# Mutating a minibinder against a DUF2000 domain-containing protein

The binder covered a mixed surface on its target, a DUF2000 domain-containing protein. Hydrophobic side chains from strands and loops lay beside a helical region rich in arginine, with an N-terminal loop along one edge.

Target sequence: MARDNHHHDPHGGGAGNGNGAPARFDTKIAVLLREDLASWQRLNVTAFLVSGLGRERPEVIGEPYADAEGTPYLPMFRQPVLVFEGTEETLTAARSRALTRALPLAVFTSDLFATGNDHDNRAAVRAVPGNQLDLVGLALHGPRNAVDRVLKGAHMHP

Starting 64-residue minibinder: PIYVSKFGWEILTNRILMELLAEEADEDDDDMEDEDYNAKLERLEARAEAILRQKYGIYSEDEL

Predicted structure:
Amino acid sequence: MARDNHHHDPHGGGAGNGNGAPARFDTKIAVLLREDLASWQRLNVTAFLVSGLGRERPEVIGEPYADAEGTPYLPMFRQPVLVFEGTEETLTAARSRALTRALPLAVFTSDLFATGNDHDNRAAVRAVPGNQLDLVGLALHGPRNAVDRVLKGAHMHP
Amino acid sequence: PIYVSKFGWEILTNRILMELLAEEADEDDDDMEDEDYNAKLERLEARAEAILRQKYGIYSEDEL
């Protein structure tokens, strides 16, 4: 193996898509949180939102892990989860933009902090027209430019 | 120079990209055709990457 560990590292994954563009992930996993959430809410909301993405977008999940003794561990996302925050208006607009572009969304509403089980969670969302949801979090996976357009007005979480 | 993983590069690039997008936000962005808006995104993302390299001395390990 020449020192060169190489010029053409065959990682295989770097289809950044643009001629002449730098290699990038072809898609983005994004979480958008309302900026007034407490720290524990941000953690919990993020975890809930991405669980649906992991199930419905299996291509973003990597292979299982193992340690040096071969003990297996569960797989995780194979690309970054980018976490943003924004105002109520930013989240409402993002929902609308994602729906216009037919991008699947996970949503988390403030009502879900007051419910005690999965059935009641779904009922709380079902009771409200989409344009009236009190959104505190969204998550989506899609082509990078489509995701960037959905996130207009958001900023990267600190 | 500092070299970061592809994961780190993506995270840092997006932070700067969002700042640049906020600076160039336009009320008419939602009316812009996808081709034109995608060109804006590509230009600003390239600028974000240039800022990482030129101002901060940060590079992706993929460039080694």

All structures and binding effects here were computed, not measured, and reflect how the predicted interfaces were rated.

The binder's first helix ran across target Phe25, Pro80, Leu82 and Phe84. An acidic loop and the second helix faced target Arg24, Arg97, Arg101, Arg144, Arg149 and Lys152. Each variant was built on the working design, meaning the best one up to that point. Residues below belong to the binder unless marked as the target's.

## 1. p.Ile11Arg + p.Glu42Asn

With p.Ile11Arg + p.Glu42Asn, the predicted hold on the target was essentially unchanged, so the starting design stayed. In the first helix, Ile11 had rested on target Pro80, whereas arginine only grazed that area. In the second, Asn42 gave up salt bridges to target Arg24 and Arg144 and a hydrogen bond to target Asn145. The contacts did not explain why these losses were tolerated.

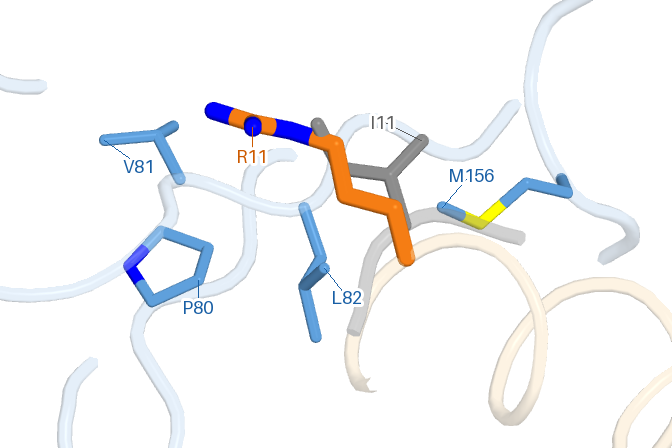
Close-up of p.Ile11Arg, with the old side chain in gray, the new one in orange, and target Pro80, Val81, Leu82 and Met156 in blue. These views use one predicted model apiece and draw its polar contacts as dashes; some don't hold up in repeat predictions, and the text doesn't count them.

## 2. p.Phe7Ile + p.Asp26Gly + p.Asn38Asp

Mutated by p.Phe7Ile + p.Asp26Gly + p.Asn38Asp, the binder was expected to bind about as strongly, and the set was not kept. Ile7 retained target Phe25 and Pro80 but no longer reached target Arg78 and Gln79. In the loop, Gly26 lost a backbone hydrogen bond to target Lys152, while Asp38 in the second helix gained a salt bridge to target Arg149. Gains and losses may have canceled.

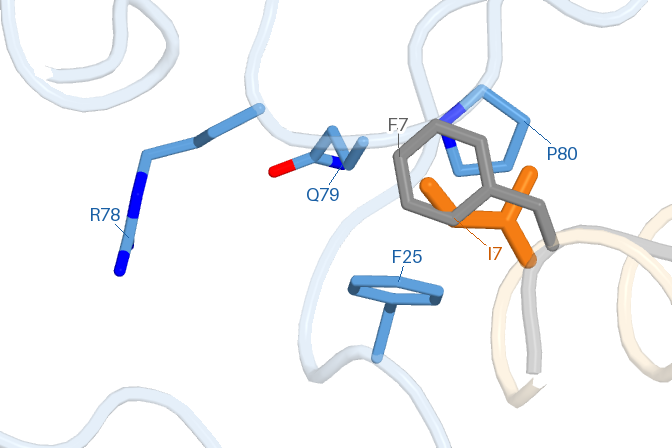
The p.Phe7Ile site beside target Phe25, Arg78, Gln79 and Pro80.

## 3. p.Met18Tyr

In the modeled complex, the p.Met18Tyr variant bound far more favorably and became the working design. Met18, in the first helix, had lain against target Phe84 and Leu151. Tyrosine preserved both contacts and also pressed against target Asp148, forming a hydrogen bond with it. The likely advantage was a ring suited to the hydrophobic patch, tipped by a hydroxyl suited to the neighboring carboxylate.

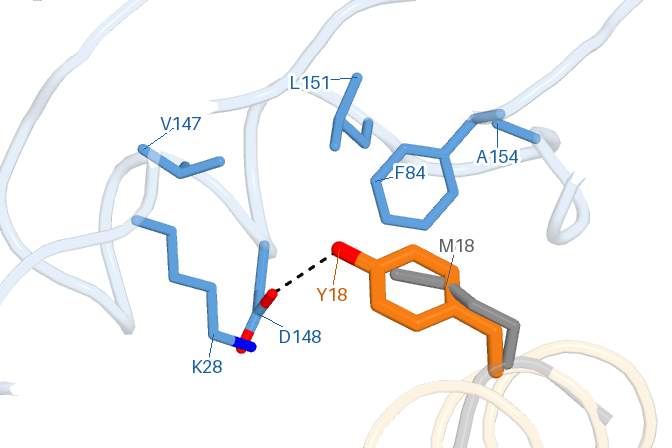
The p.Met18Tyr site among target Lys28, Phe84, Val147, Asp148, Leu151 and Ala154.

## 4. p.Arg47Glu

The p.Arg47Glu variant brought no real gain or loss in predicted binding and was set aside. Neither side chain at this second-helix position made a lasting contact with the target, which probably explained why reversing the charge mattered so little.

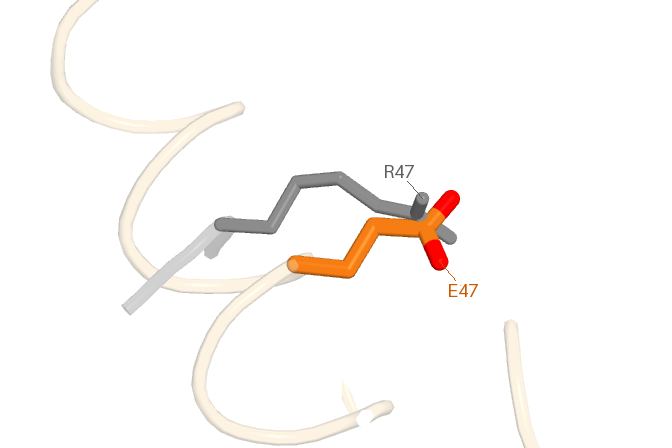
The p.Arg47Glu site, with no target residue close enough to draw.

## 5. p.Asn38Asp + p.Ser60Asn + p.Asp62Ala

With p.Asn38Asp + p.Ser60Asn + p.Asp62Ala, the predicted hold tightened, and all three entered the working design. Asp38 still touched target Asn145 and added a salt bridge to target Arg149. Near the binder's C-terminus, Asn60 traded serine's contact with target Pro22 for a hydrogen bond to the backbone of target Ala23. Ala62 settled against that same alanine, which aspartate had only brushed. The binder also shifted on the target, and no single mutation could be credited.

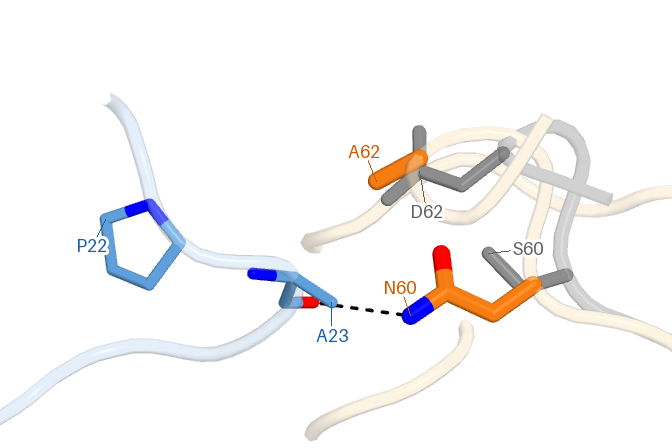
The p.Asp62Ala + p.Ser60Asn sites beside target Pro22 and Ala23.

## 6. p.Asp34Asn + p.Tyr37Ala + p.Glu45Lys

Given p.Asp34Asn + p.Tyr37Ala + p.Glu45Lys, the binder was predicted to bind far less strongly, and the variant was dropped. All three lay in the second helix. Asn34 lost salt bridges to target Arg101 and Arg149, and Ala37 no longer reached target Lys152. Lys45 placed a positive charge beside target Arg24 and Arg144, both formerly paired with glutamate. A poorer charge match was a plausible cause, though inseparable from the lost aromatic packing.

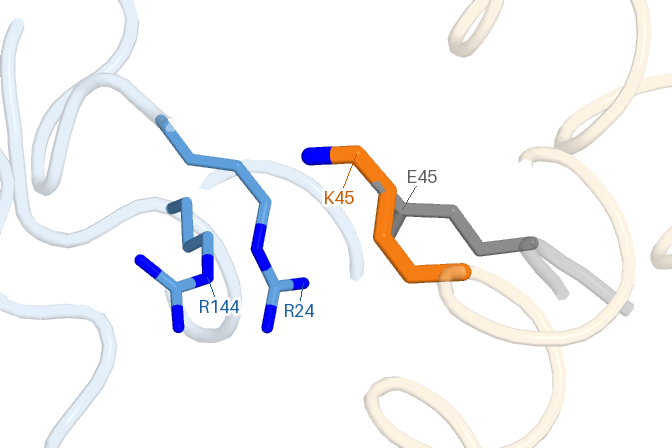
The p.Glu45Lys site next to target Arg24 and Arg144.

## 7. p.Asp38Met

In the computed complex, the p.Asp38Met variant bound less favorably than the working design and was rejected. Methionine maintained contact with target Asn145 but could not form the salt bridge to target Arg149, and nearby binder contacts rearranged. As a single mutation, this supported the value of a carboxylate here, although it did not compare aspartate with the original asparagine.

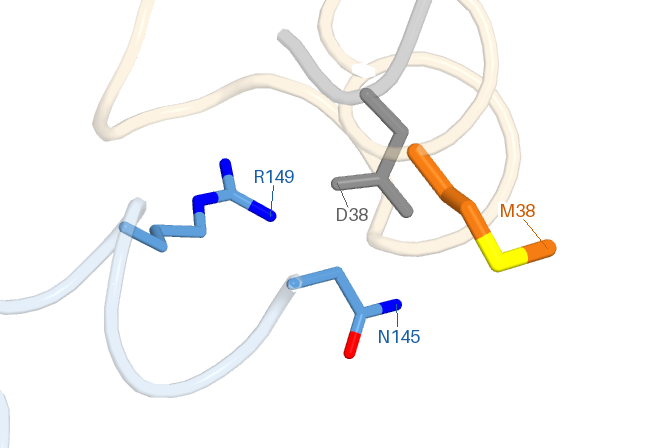
The p.Asp38Met site with target Asn145 and Arg149.

## 8. p.Arg15Met + p.Ala22Glu + p.Asp29Leu

The p.Arg15Met + p.Ala22Glu + p.Asp29Leu variant was one to drop, with worse predicted binding. In the first helix, Arg15 had lain along target Met156 and hydrogen-bonded to the backbone of target His157. Methionine, lacking a side-chain donor, only skimmed target Met156. Glu22 just reached target His155, and loop residue Leu29 replaced a backbone hydrogen bond to target Lys152 with simple packing. The lost hydrogen bonds may have outweighed the new contacts.

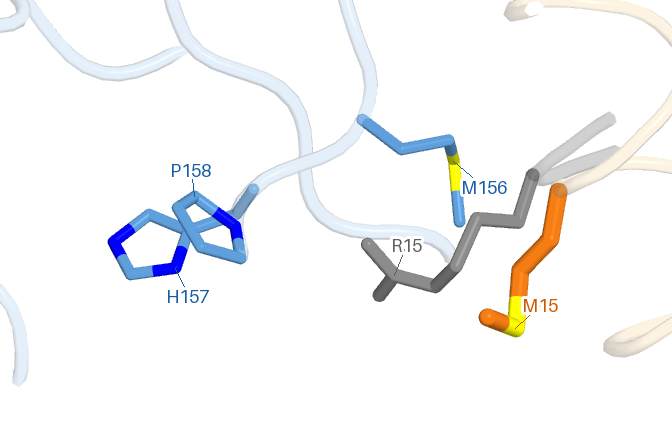
The p.Arg15Met site alongside target Met156, His157 and Pro158.

## 9. p.Phe7Asn + p.Glu45Gln

With p.Phe7Asn + p.Glu45Gln, the modeled hold tightened, and both were carried forward. Asn7 kept only target Pro80 from phenylalanine's broader footprint. Gln45 exchanged its predecessor's salt bridges for packing against target Arg24 and a hydrogen bond to target Arg144, while Glu49 picked up a salt bridge to target Arg24. Less crowding among the binder's acidic groups might have helped, but the contacts did not clearly explain the gain or identify which mutation supplied it.

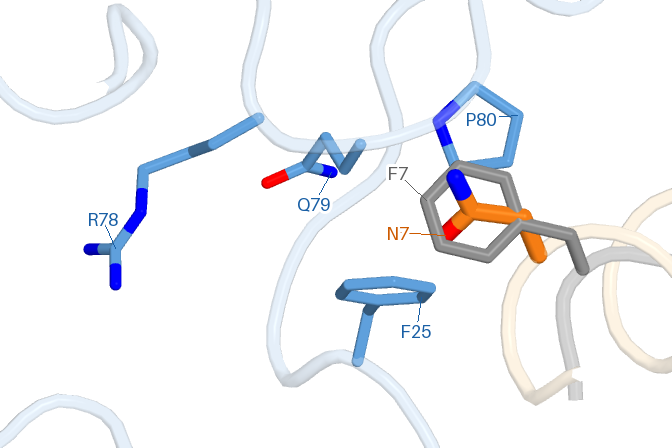
The p.Phe7Asn site facing target Phe25, Arg78, Gln79 and Pro80.

## 10. p.Asp28Glu

After p.Asp28Glu, the binder was expected to bind about as strongly, so Asp28 stayed. This loop position had no stable partner on the target, and lengthening the acidic side chain by one methylene did not find one.

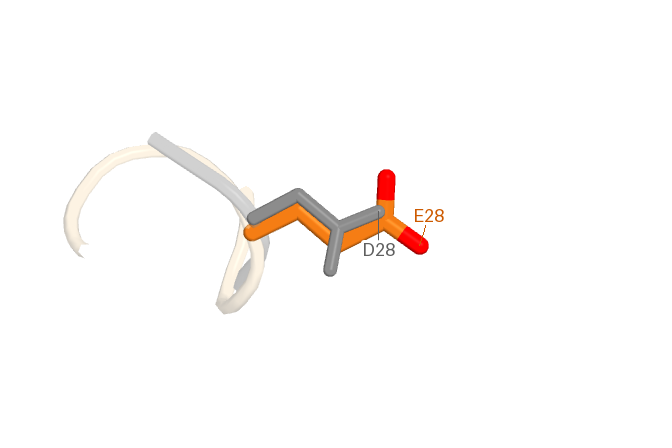
The p.Asp28Glu site, with no target residue within drawing range.

## 11. p.Glu10Trp + p.Tyr18Asn + p.Glu63Thr

As modeled, the p.Glu10Trp + p.Tyr18Asn + p.Glu63Thr variant bound far less favorably and was discarded. Trp10 in the first helix touched more of the target but forfeited a salt bridge to target Arg144. Asn18 hydrogen-bonded to the target backbone at Ala154 and Met156, losing target Asp148 and Leu151. Near the C-terminus, Thr63 leaned on target Ala23. Losing tyrosine was a reasonable suspect given variant 3, though the other mutations could have contributed.

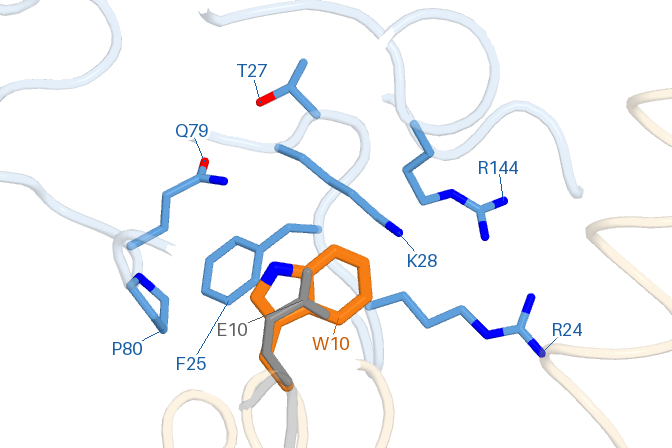
The p.Glu10Trp site among target residues including Arg24, Phe25, Lys28, Pro80 and Arg144.

## 12. p.Ile16Val + p.Arg47Glu

The p.Ile16Val + p.Arg47Glu variant came out about even in predicted binding and was not adopted. Neither helical position engaged the target steadily, before or after. Elsewhere, Glu42 lost its salt bridge to target Arg24 without an evident cost.

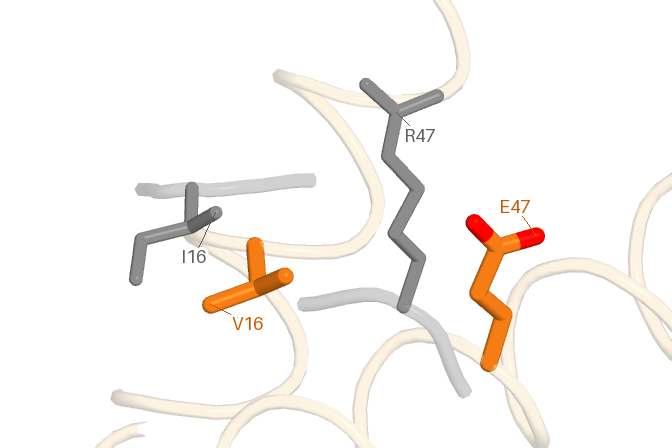
The p.Ile16Val + p.Arg47Glu sites, with no target residue near enough to show.

## 13. p.Asn14Asp

With p.Asn14Asp, the predicted hold loosened, so Asn14 remained in the first helix. Its hydrogen bond to target Lys28 became a salt bridge, and contact with target Leu82 persisted. However, the new carboxylate sat close to target Asp148, and Glu49 lost its pairing with target Arg24. Repulsion, perhaps with the cost of placing a charge among hydrophobic residues, probably outweighed the new bridge.

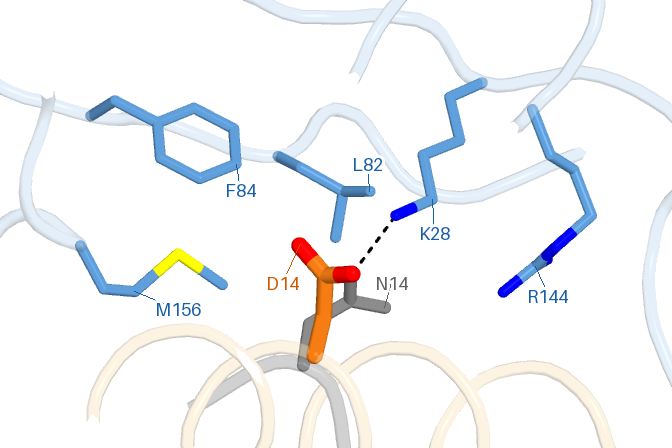
The p.Asn14Asp site with target Lys28, Leu82, Phe84, Arg144 and Met156.

## 14. p.Asp30Asn + p.Leu64Asn

Carrying p.Asp30Asn + p.Leu64Asn, the binder was predicted to bind about as strongly, and the working design stood. Loop residue Asn30 held target Arg97 through a hydrogen bond in place of a salt bridge, possibly an adequate substitute. Terminal Asn64 lost only a glancing contact with target Asn19.

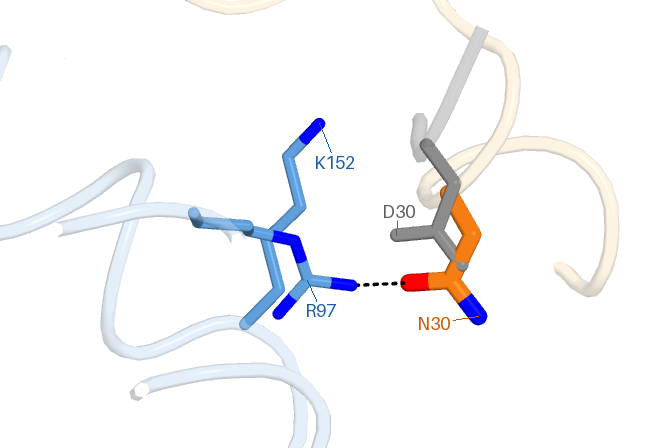
The p.Asp30Asn site near target Arg97 and Lys152.

## 15. p.Arg47Glu

Modeled on the updated working design, p.Arg47Glu left binding about as favorable and was again passed over. Position 47 still had no consistent target partner. Added contacts from Tyr18 to target Met156 and from Glu63 to target Ala23 brought no apparent benefit.

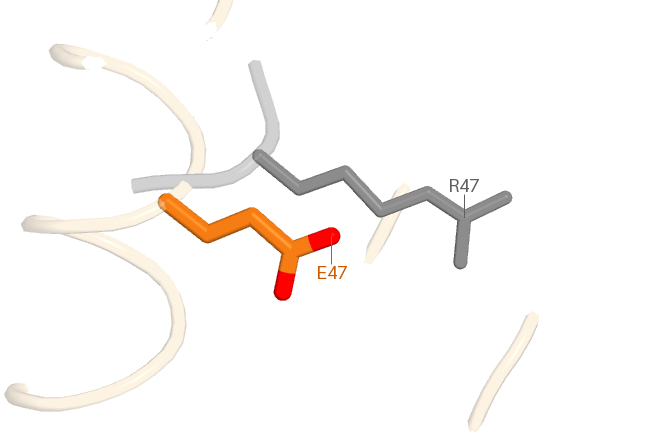
The p.Arg47Glu site, too far from the target for any of its residues to appear.

## 16. p.Tyr18Ile + p.Tyr37Ala

The p.Tyr18Ile + p.Tyr37Ala variant was dropped, with far worse predicted binding. Tyr18 had engaged target Phe84, Asp148 and Leu151, while Tyr37 had rested against target Arg149 and Lys152. The variant could not be placed reliably on the target, so its new contacts were unknown. Removing a large contacting ring from each helix may have left too little to anchor it.

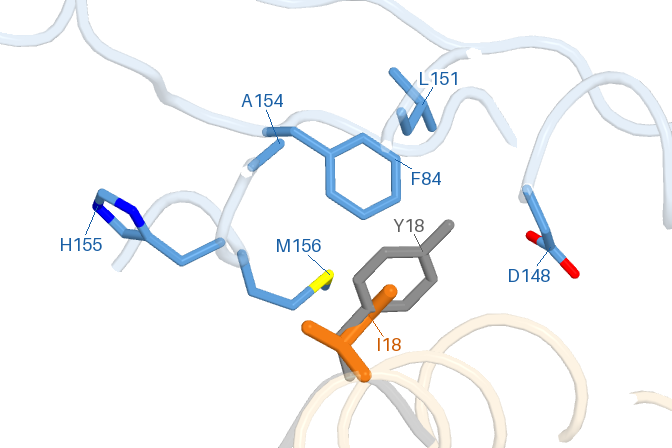
The p.Tyr18Ile site with target Phe84, Asp148, Leu151, Ala154, His155 and Met156.

## The resulting design and the target's preferences

The best design overall was variant 9, predicted to bind far better than the start and with a confidently modeled interface. It carried p.Phe7Asn + p.Met18Tyr + p.Asn38Asp + p.Glu45Gln + p.Ser60Asn + p.Asp62Ala.

Final sequence: PIYVSKNGWEILTNRILYELLAEEADEDDDDMEDEDYDAKLERLQARAEAILRQKYGIYNEAEL

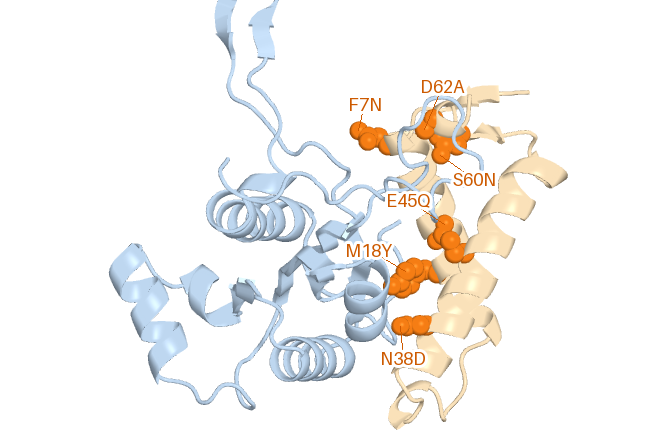
The whole final complex, with the target in pale blue, the binder in pale orange, and side chains that differ from the start as orange spheres.

On the first helix, the predictions most clearly favored tyrosine at 18, covering target Phe84 and Leu151 while hydrogen-bonding to target Asp148. They preferred neutral asparagine to aspartate at 14, near target Lys28 and Asp148. Glu10 and Arg15 also looked worth keeping, although they were changed only in combinations.

On the second helix, they favored aspartate over methionine at 38, facing target Arg149. Grouped mutations suggested keeping an acid at 34 and an aromatic ring at 37. Neutral, polar Gln45 was favored together with Asn7, and Asn60 and Ala62 against target Ala23 together with Asp38. The substitutions tried at 16, 28 and 47, which lacked target partners, offered nothing.

The predictions argued against replacing Tyr18, putting an acid beside target Asp148, or pointing a positive charge at target Arg24 and Arg144. Although the surface was largely basic, they favored matching each side chain to its immediate neighbors over simply adding negative charge.